The target is an Asp23/Gls24 family envelope stress response protein from Mycoplasmatota, possibly a single domain of it.

Target sequence: MEHVSVNTKMNFSFNVELKVIREAILSIQKKINTIKFDKNFLLLLNSPKTNVSISMNYKIKNIKDFAFETKRLIFLIEQKVFSLINTKPININLVFEGIINENQ

Starting minibinder: QEELKNRIKNLEAKIEEASEGSSASIEFDEEEGKLRITVPSEDVTDELLDKVLDKGEELLEAIEEEEEEQ

Modelled complex:
């Protein structure tokens, strides 16, 4: 399985599987109903396998909250990734798709 | 309609200016009709992100006005 190698100051390293990172990011969706993001978002490993980039499509409940909700989503993604690999993701690419449709 | 497209282009330029040389950006993808937000996590302060996203909200409002007039 693909993994991120996390080096520590205690002269050892450990591996974090990408599926663990994906599940942590997916857990954001369970707590928030004003943002809906595509569960099949792209999680890309960098060449040295020390970090990840994220590409994600999302919708929001109220268009007037665009700046707030987008910042909130960015912050929550960064928080989840940092908690696992002790660094922010290299890059977060978000594609805003519009308003959440209640029947979808 | 041409005036609204110029507004969108000017707002995209202001977003680039607000990014202050970072690679943080918001672009309108005319082919898909979507906004693309790029946030490199390094060297993007909370204040910079606020500025970029506030301008992104203005861009979104301009795009909606163009769509309503068509």
């Amino acid at each position: 399985m693909e993994h991120v190698s996390v080096n520590t100051k205690m002269n050892f390293s450990f591996n974090v599987e990408l599926k663990v990172i994906r599940e942590a990011i997916l857990s954001i969706q369970k707590k928030i109903n004003t943002i809906k993001f595509d569960k099949n978002f792209l999680l890309l490993l960098n060449s040295p396998k020390t970090n990840v980039s994220i590409s994600m499509n999302y919708k929001i409940k109220n268009i007037k909250d665009f700046a707030f909700e987008t910042k909130r989503l960015i912050f929550l993604i960064e928080q989840k990734v940092f908690s696992l690999i002790n660094t922010k993701p290299i890059n977060i690419n978000l594609v805003f798709e519009g308003i959440i449709n209640e029947n979808q | 309609q041409e005036e609204l497209k110029n507004r969108i282009k000017n707002l995209e330029a202001k977003i680039e200016e607000a990014s202050e040389g970072s690679s943080a950006s918001i672009e309108f993808d005319e082919e898909e009709g979507k906004l693309r937000i790029t946030v490199p996590s390094e060297d993007v302060t909370d204040e910079l992100l606020d500025k970029v996203l506030d301008k992104g909200e203005e861009l979104l409002e301009a795009i909606e006005e163009e769509e309503e007039e068509q």

All structures and binding changes here are computed, not measured, and reflect how a prediction model rates each variant's interface.

## Variant 1: T38I

Each variant is compared with the template, the best design so far, which is initially the starting minibinder. T38, in the binder's second strand, hydrogen bonds to target N93. With T38I in place, the binder is predicted to underperform the template, and the substitution is dropped. Isoleucine only grazes target I92 and N93. It keeps threonine's branched shape but lacks the hydroxyl, so the lost hydrogen bond is the likely cost.

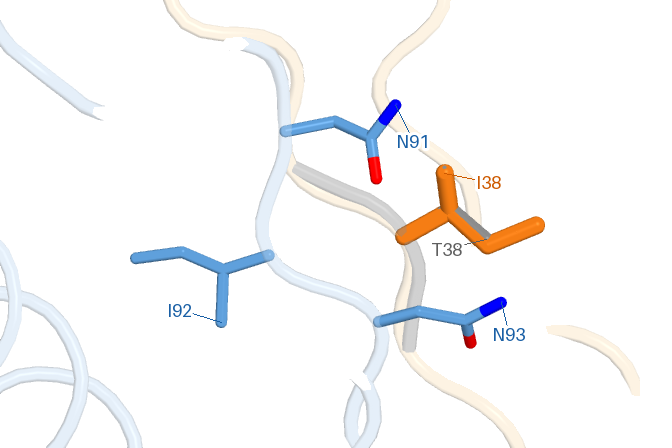
T38I beside target N91, I92 and N93, with the old side chain gray, the new one orange and target residues blue. Throughout, dashed lines are the polar contacts of just the one model drawn; a bond that most other predictions lack is treated as absent in the text.

## Variant 2: L53A

L53, in the binder's second helix, rests against target A67, T70 and K71. For the L53A variant, predicted binding strength shrinks sharply, so leucine stays. The model cannot place this binder reliably. Alanine is probably too short to reach the target helix, leaving a gap where leucine buries nonpolar surface.

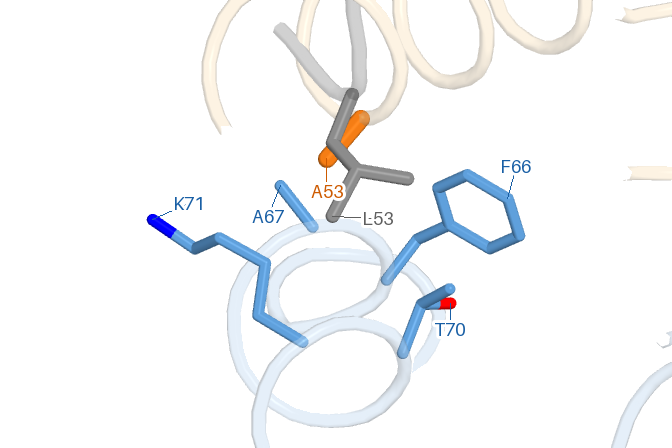
L53A with target F66, A67, T70 and K71.

## Variant 3: I26P/E57G

Binder I26, in the first strand, has no consistent target contact. E57, in the second helix, hydrogen bonds to the backbone of target F66 and A67 and leans on F66. I26P/E57G greatly weakens predicted binding and is discarded. No dependable complex emerges. Glycine removes the side chain that makes those bonds, while proline could distort the strand, so either may be responsible.

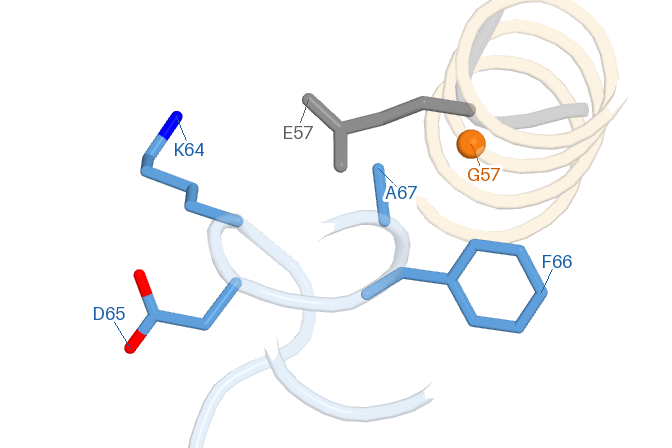
E57G with target K64, D65, F66 and A67.

## Variant 4: I26E/E57V

The same binder positions change again: I26, with no regular partner, and E57, which holds the target backbone at F66 and A67. With I26E/E57V in place, the binder is expected to fall far short of the template, which is kept. Its placement is again uncertain. Valine, like glycine, has no side-chain hydrogen bond acceptor, which may explain both results. However, both variants also replace I26, which could support the binder's fold.

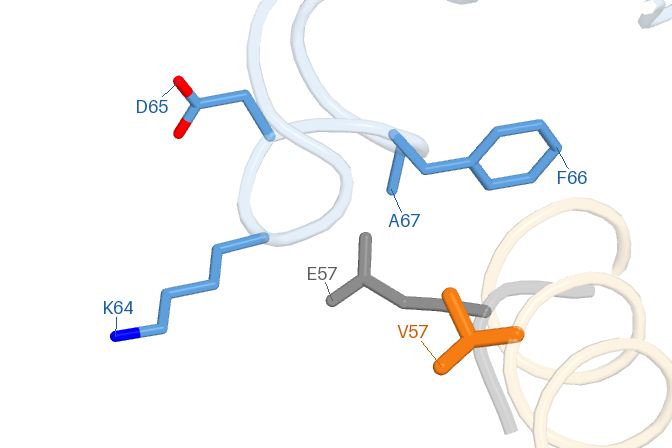
E57V with target K64, D65, F66 and A67.

## Variant 5: L49I

L49, in the binder's second helix, lies against target I74. For the L49I variant, computed binding strength declines, and leucine is retained. Isoleucine loses the I74 packing and just brushes target K71. The two side chains are the same size, so shape seems to matter: branching next to the backbone changes the reach and suits a helix less well.

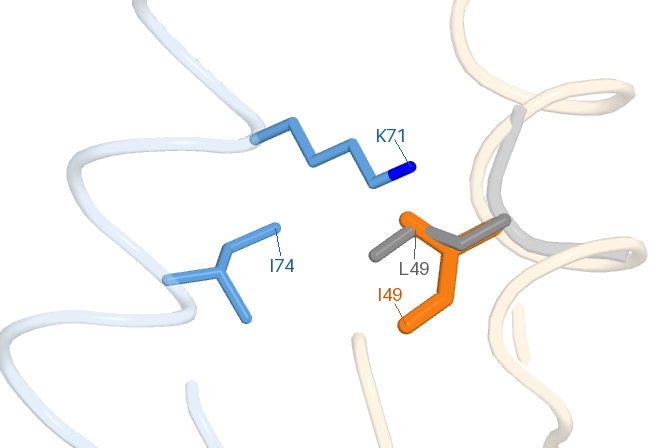
L49I with target K71 and I74.

## Variant 6: L35I/R36Q/L49I

In the binder's second strand, L35 contacts target F66 and F96 and forms a backbone hydrogen bond with F96, while R36 lies over target V95. Binder L49 meets target I74. L35I/R36Q/L49I weakens modelled binding and is not adopted.

Binder I35 keeps its F96 contacts but loses F66, which binder I26 now touches. Q36 shifts to target N93, I49 only skims I74, and the salt bridge from binder D46 to target K71 disappears. L49I is unfavorable alone and could account for the decline, leaving the other substitutions' effects unclear.

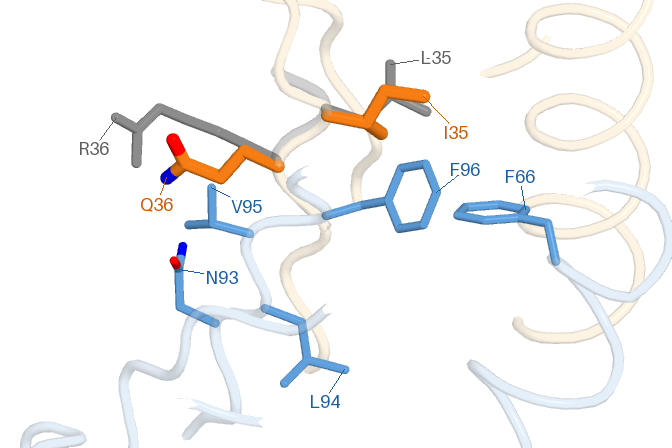
L35I and R36Q with target F66, N93, L94, V95 and F96.

## Variant 7: L35V/I37W/G56S

Binder L35 sits against target F66 and F96. Its strand neighbor I37 nestles against target Y58, F66 and L94, pairing with the L94 backbone. G56, in the binder's second helix, lightly touches F66. With L35V/I37W/G56S in place, the binder is predicted to trail the template badly, so the set is rejected. No convincing arrangement is found. Tryptophan may overfill this hydrophobic patch, valine may underfill it, and serine may crowd F66.

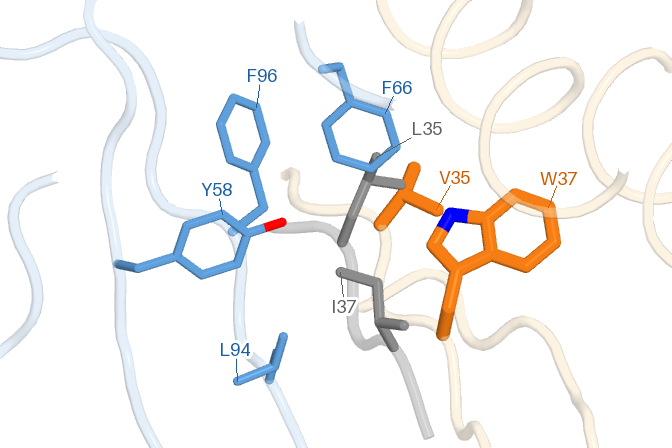
I37W and L35V laid onto the earlier design's pose, with target Y58, F66, L94 and F96.

## Variant 8: K34E/R36L

K34, in the binder's second strand, contacts target V95 and E97 and forms a salt bridge with E97. Binder R36 also touches V95. For the K34E/R36L variant, predicted binding strength holds roughly steady, and the template is unchanged.

Both new side chains still contact V95, although E34 puts a negative charge near E97. Binder E57 and L60 lose their packing against target F66 and I63, respectively. The salt bridge seems dispensable, unless leucine's nonpolar contact with V95 offsets its loss.

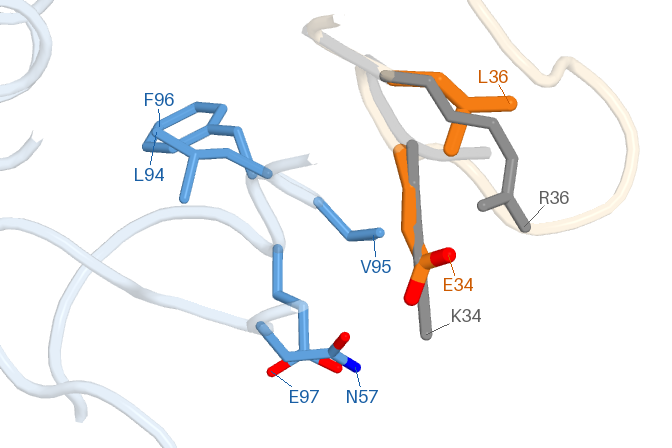
K34E and R36L with target N57, L94, V95, F96 and E97.

## Variant 9: D46Y/D50N/L53V

In the binder's second helix, D46 and D50 each form a salt bridge with target K71, and L53 meets target A67, T70 and K71. D46Y/D50N/L53V severely weakens computed binding and is set aside. The model settles on no trustworthy complex. Both charges facing K71 are removed, and position 53 is shortened, as in L53A. Either loss could plausibly suffice.

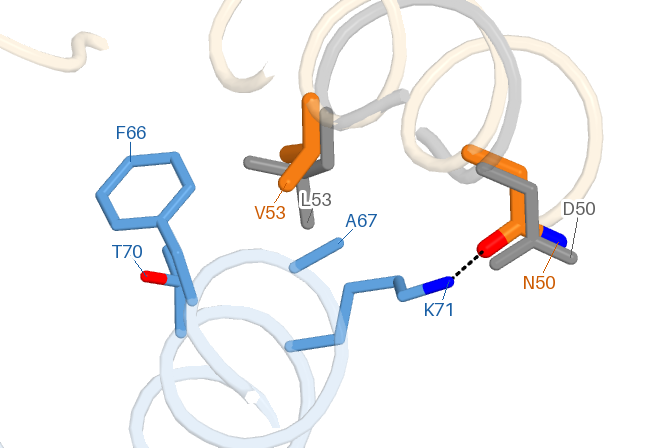
L53V and D50N with target F66, A67, T70 and K71.

## Variant 10: K34P/E64M

Binder K34 touches target V95 and pairs its charge with E97, while E64, in the second helix, contacts target I63. With K34P/E64M in place, the binder is expected to perform far below the template, and neither substitution is kept.

P34 lies against target F96 and E97, and M64 grazes target I99. Binder I37 loses its packing with target Y58 and L94, and binder D46 its bridge to K71. Since the K34E variant copes without lysine, proline may be distorting the strand, though E64M could contribute.

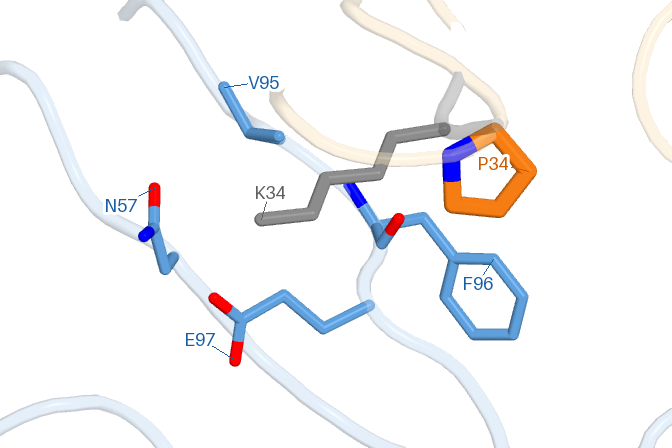
K34P with target N57, V95, F96 and E97.

## Variant 11: L35Y/V39I/D50E

Binder L35 contacts target F66 and F96, and D50 bridges to target K71. V39, in the binder's second strand, touches target I74 and pairs with the backbone of I92. For the L35Y/V39I/D50E variant, modelled binding strength falls, and the template stands.

E50 preserves the salt bridge and binder L53 gains contact with F66, but Y35 and I39 make only glancing contacts and lose their backbone bonds. Also lost are binder T38's bond to N93, S41's backbone bond to target I90 and D46's bridge to K71. The bulkier side chains may pry the paired strands apart.

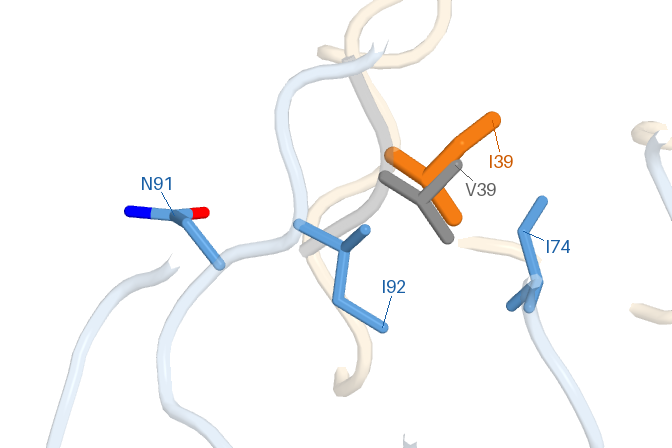
V39I with target I74, N91 and I92.

## Variant 12: R36Q/D46N/G56L

Binder R36 covers target V95, D46 bridges to target K71, and G56 sits just within reach of target F66. R36Q/D46N/G56L sharply weakens predicted binding and goes no further. The binder's position cannot be established. Asparagine removes a charge, and leucine adds bulk where there may be little room. Both variants that enlarge G56 fare very poorly, but neither isolates that change.

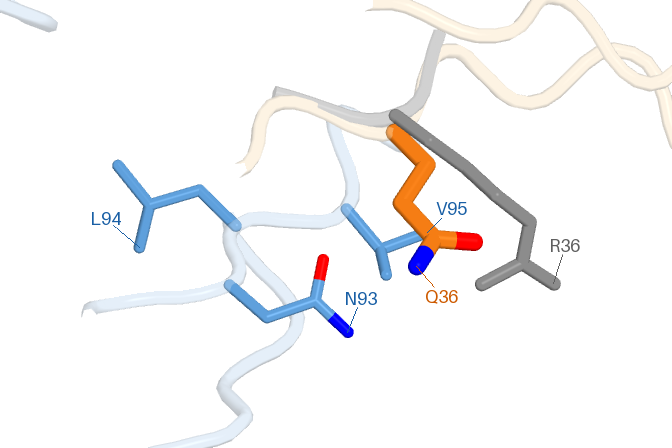
R36Q with target N93, L94 and V95.

## Variant 13: P40E

P40, at the end of the binder's second strand, makes only faint contact with target I90 and N91. With P40E in place, the binder is predicted to outbind the template by a wide margin, and this variant becomes the template.

E40's own contacts are equally faint and do not explain the gain. Nearby, binder S41 gains packing against target P89, and binder E42 hydrogen bonds to target T87. Binder L35, I37 and V39 lose packing against target F96, Y58 and I74, respectively. Removing proline's rigid ring may let the adjoining loop settle against the target.

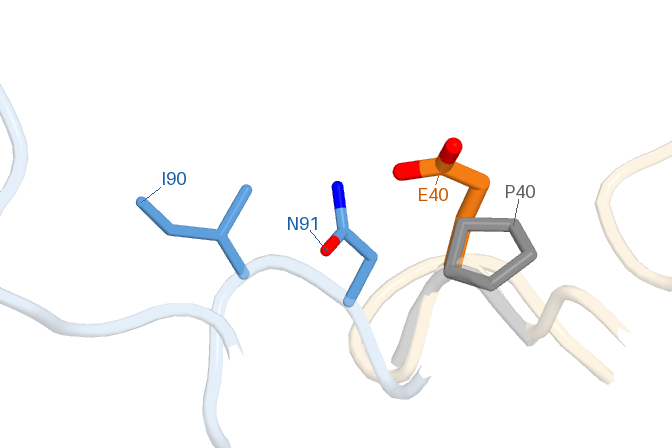
P40E with target I90 and N91.

## Variant 14: I26V/K34R/V39G

In the current template, binder I26 contacts target F66, K34 touches target V95 and bridges to E97, and V39 pairs with the backbone of target I92. For the I26V/K34R/V39G variant, expected binding strength drops steeply, so the P40E design remains the template. No reliable binding mode is found. Arginine preserves the charge, making the other substitutions likelier causes: glycine may loosen the strand, and valine may fall short of F66.

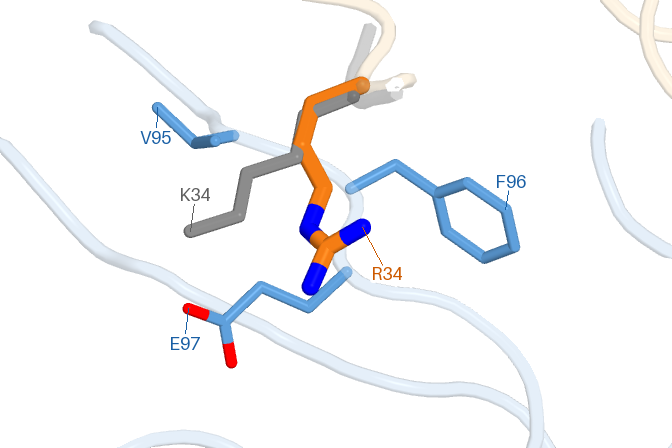
K34R with target V95, F96 and E97.

## Variant 15: A13G/G33K/S41T

Binder A13, in the first helix, and G33, at the start of the second strand, have no lasting target contacts. Loop residue S41 hydrogen bonds to target E78, touches K88 and P89, and pairs with the I90 backbone. A13G/G33K/S41T strengthens predicted binding, and all three substitutions enter the template.

G13 remains away from the target, and K33 brushes target F96. T41 fits against target E78 and I92 and hydrogen bonds to the P89 backbone. Threonine's extra methyl may add packing while preserving a hydroxyl, though its contribution is not isolated.

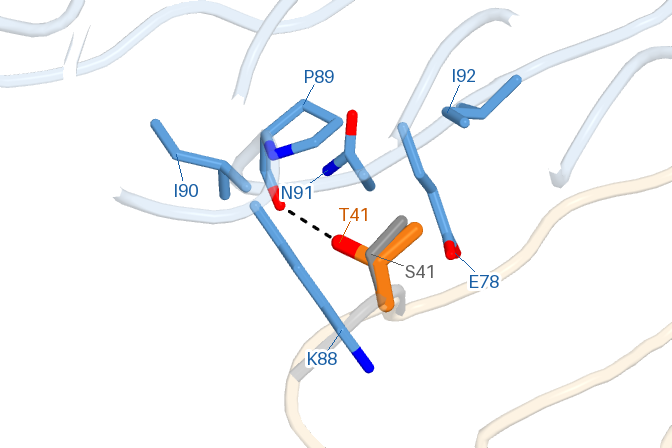
S41T with target E78, K88, P89, I90, N91 and I92.

## Variant 16: N10E/R36Y

N10, in the binder's first helix, has no regular target contact, and binder R36 lies over target V95. With N10E/R36Y in place, the binder is computed to outperform the template, and both substitutions are carried forward.

E10 stays clear of the target, while Y36 keeps the V95 contact. Binder I37 regains target Y58, and binder E42 trades its bond with target T87 for one with N51, also touching I90. Tyrosine suits strands and could cover V95 well, but N10E may help indirectly.

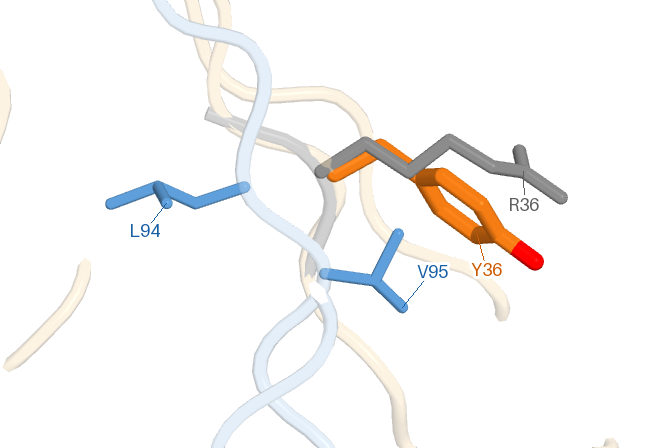
R36Y with target L94 and V95.

## Final design

The best design overall carries N10E/A13G/G33K/R36Y/P40E/S41T. It has a confidently modelled interface and is predicted to bind far better than the starting minibinder.

Final sequence: QEELKNRIKELEGKIEEASEGSSASIEFDEEEKKLYITVETEDVTDELLDKVLDKGEELLEAIEEEEEEQ

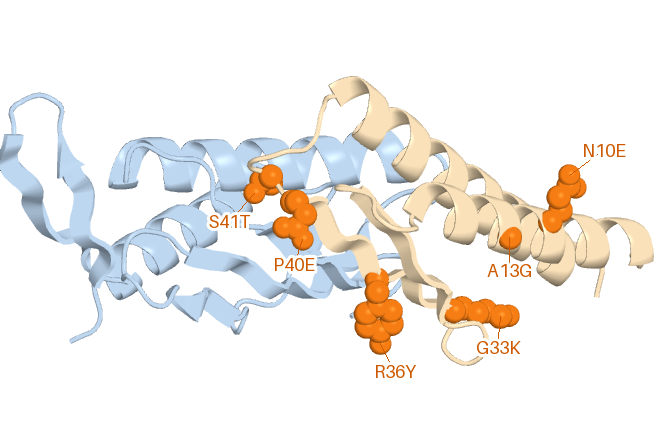
The final complex, with the target pale blue, the binder pale orange and side chains that differ from the start as orange spheres.

## What the predictions favor

The predictions favor a binder strand paired with the target backbone at I90, I92, L94 and F96. Along it, binder L35 and I37 supply medium-sized aliphatic side chains for target Y58, F66, L94 and F96, and T38 offers a hydroxyl to N93. Glutamate is strongly preferred to proline at binder position 40. Tyrosine at 36, over target V95, and threonine at 41, beside target E78 and I92, look useful, though each arrives with other substitutions.

On the binder's second helix, the favored side chains are leucines at 49, 53 and 60 for target I74, A67/T70/K71 and I63/F66/F96, respectively. Acidic residues suit position 50, facing target K71, and position 57, facing the backbone of F66 and A67.

The clearest things to avoid are shortening binder L53 and putting isoleucine at 38 or 49. Combined substitutions also argue, less firmly, against proline or glycine within the paired stretch of strand, extra bulk at 35, 37, 39 or 56, and removing the acidic groups that face the target helix.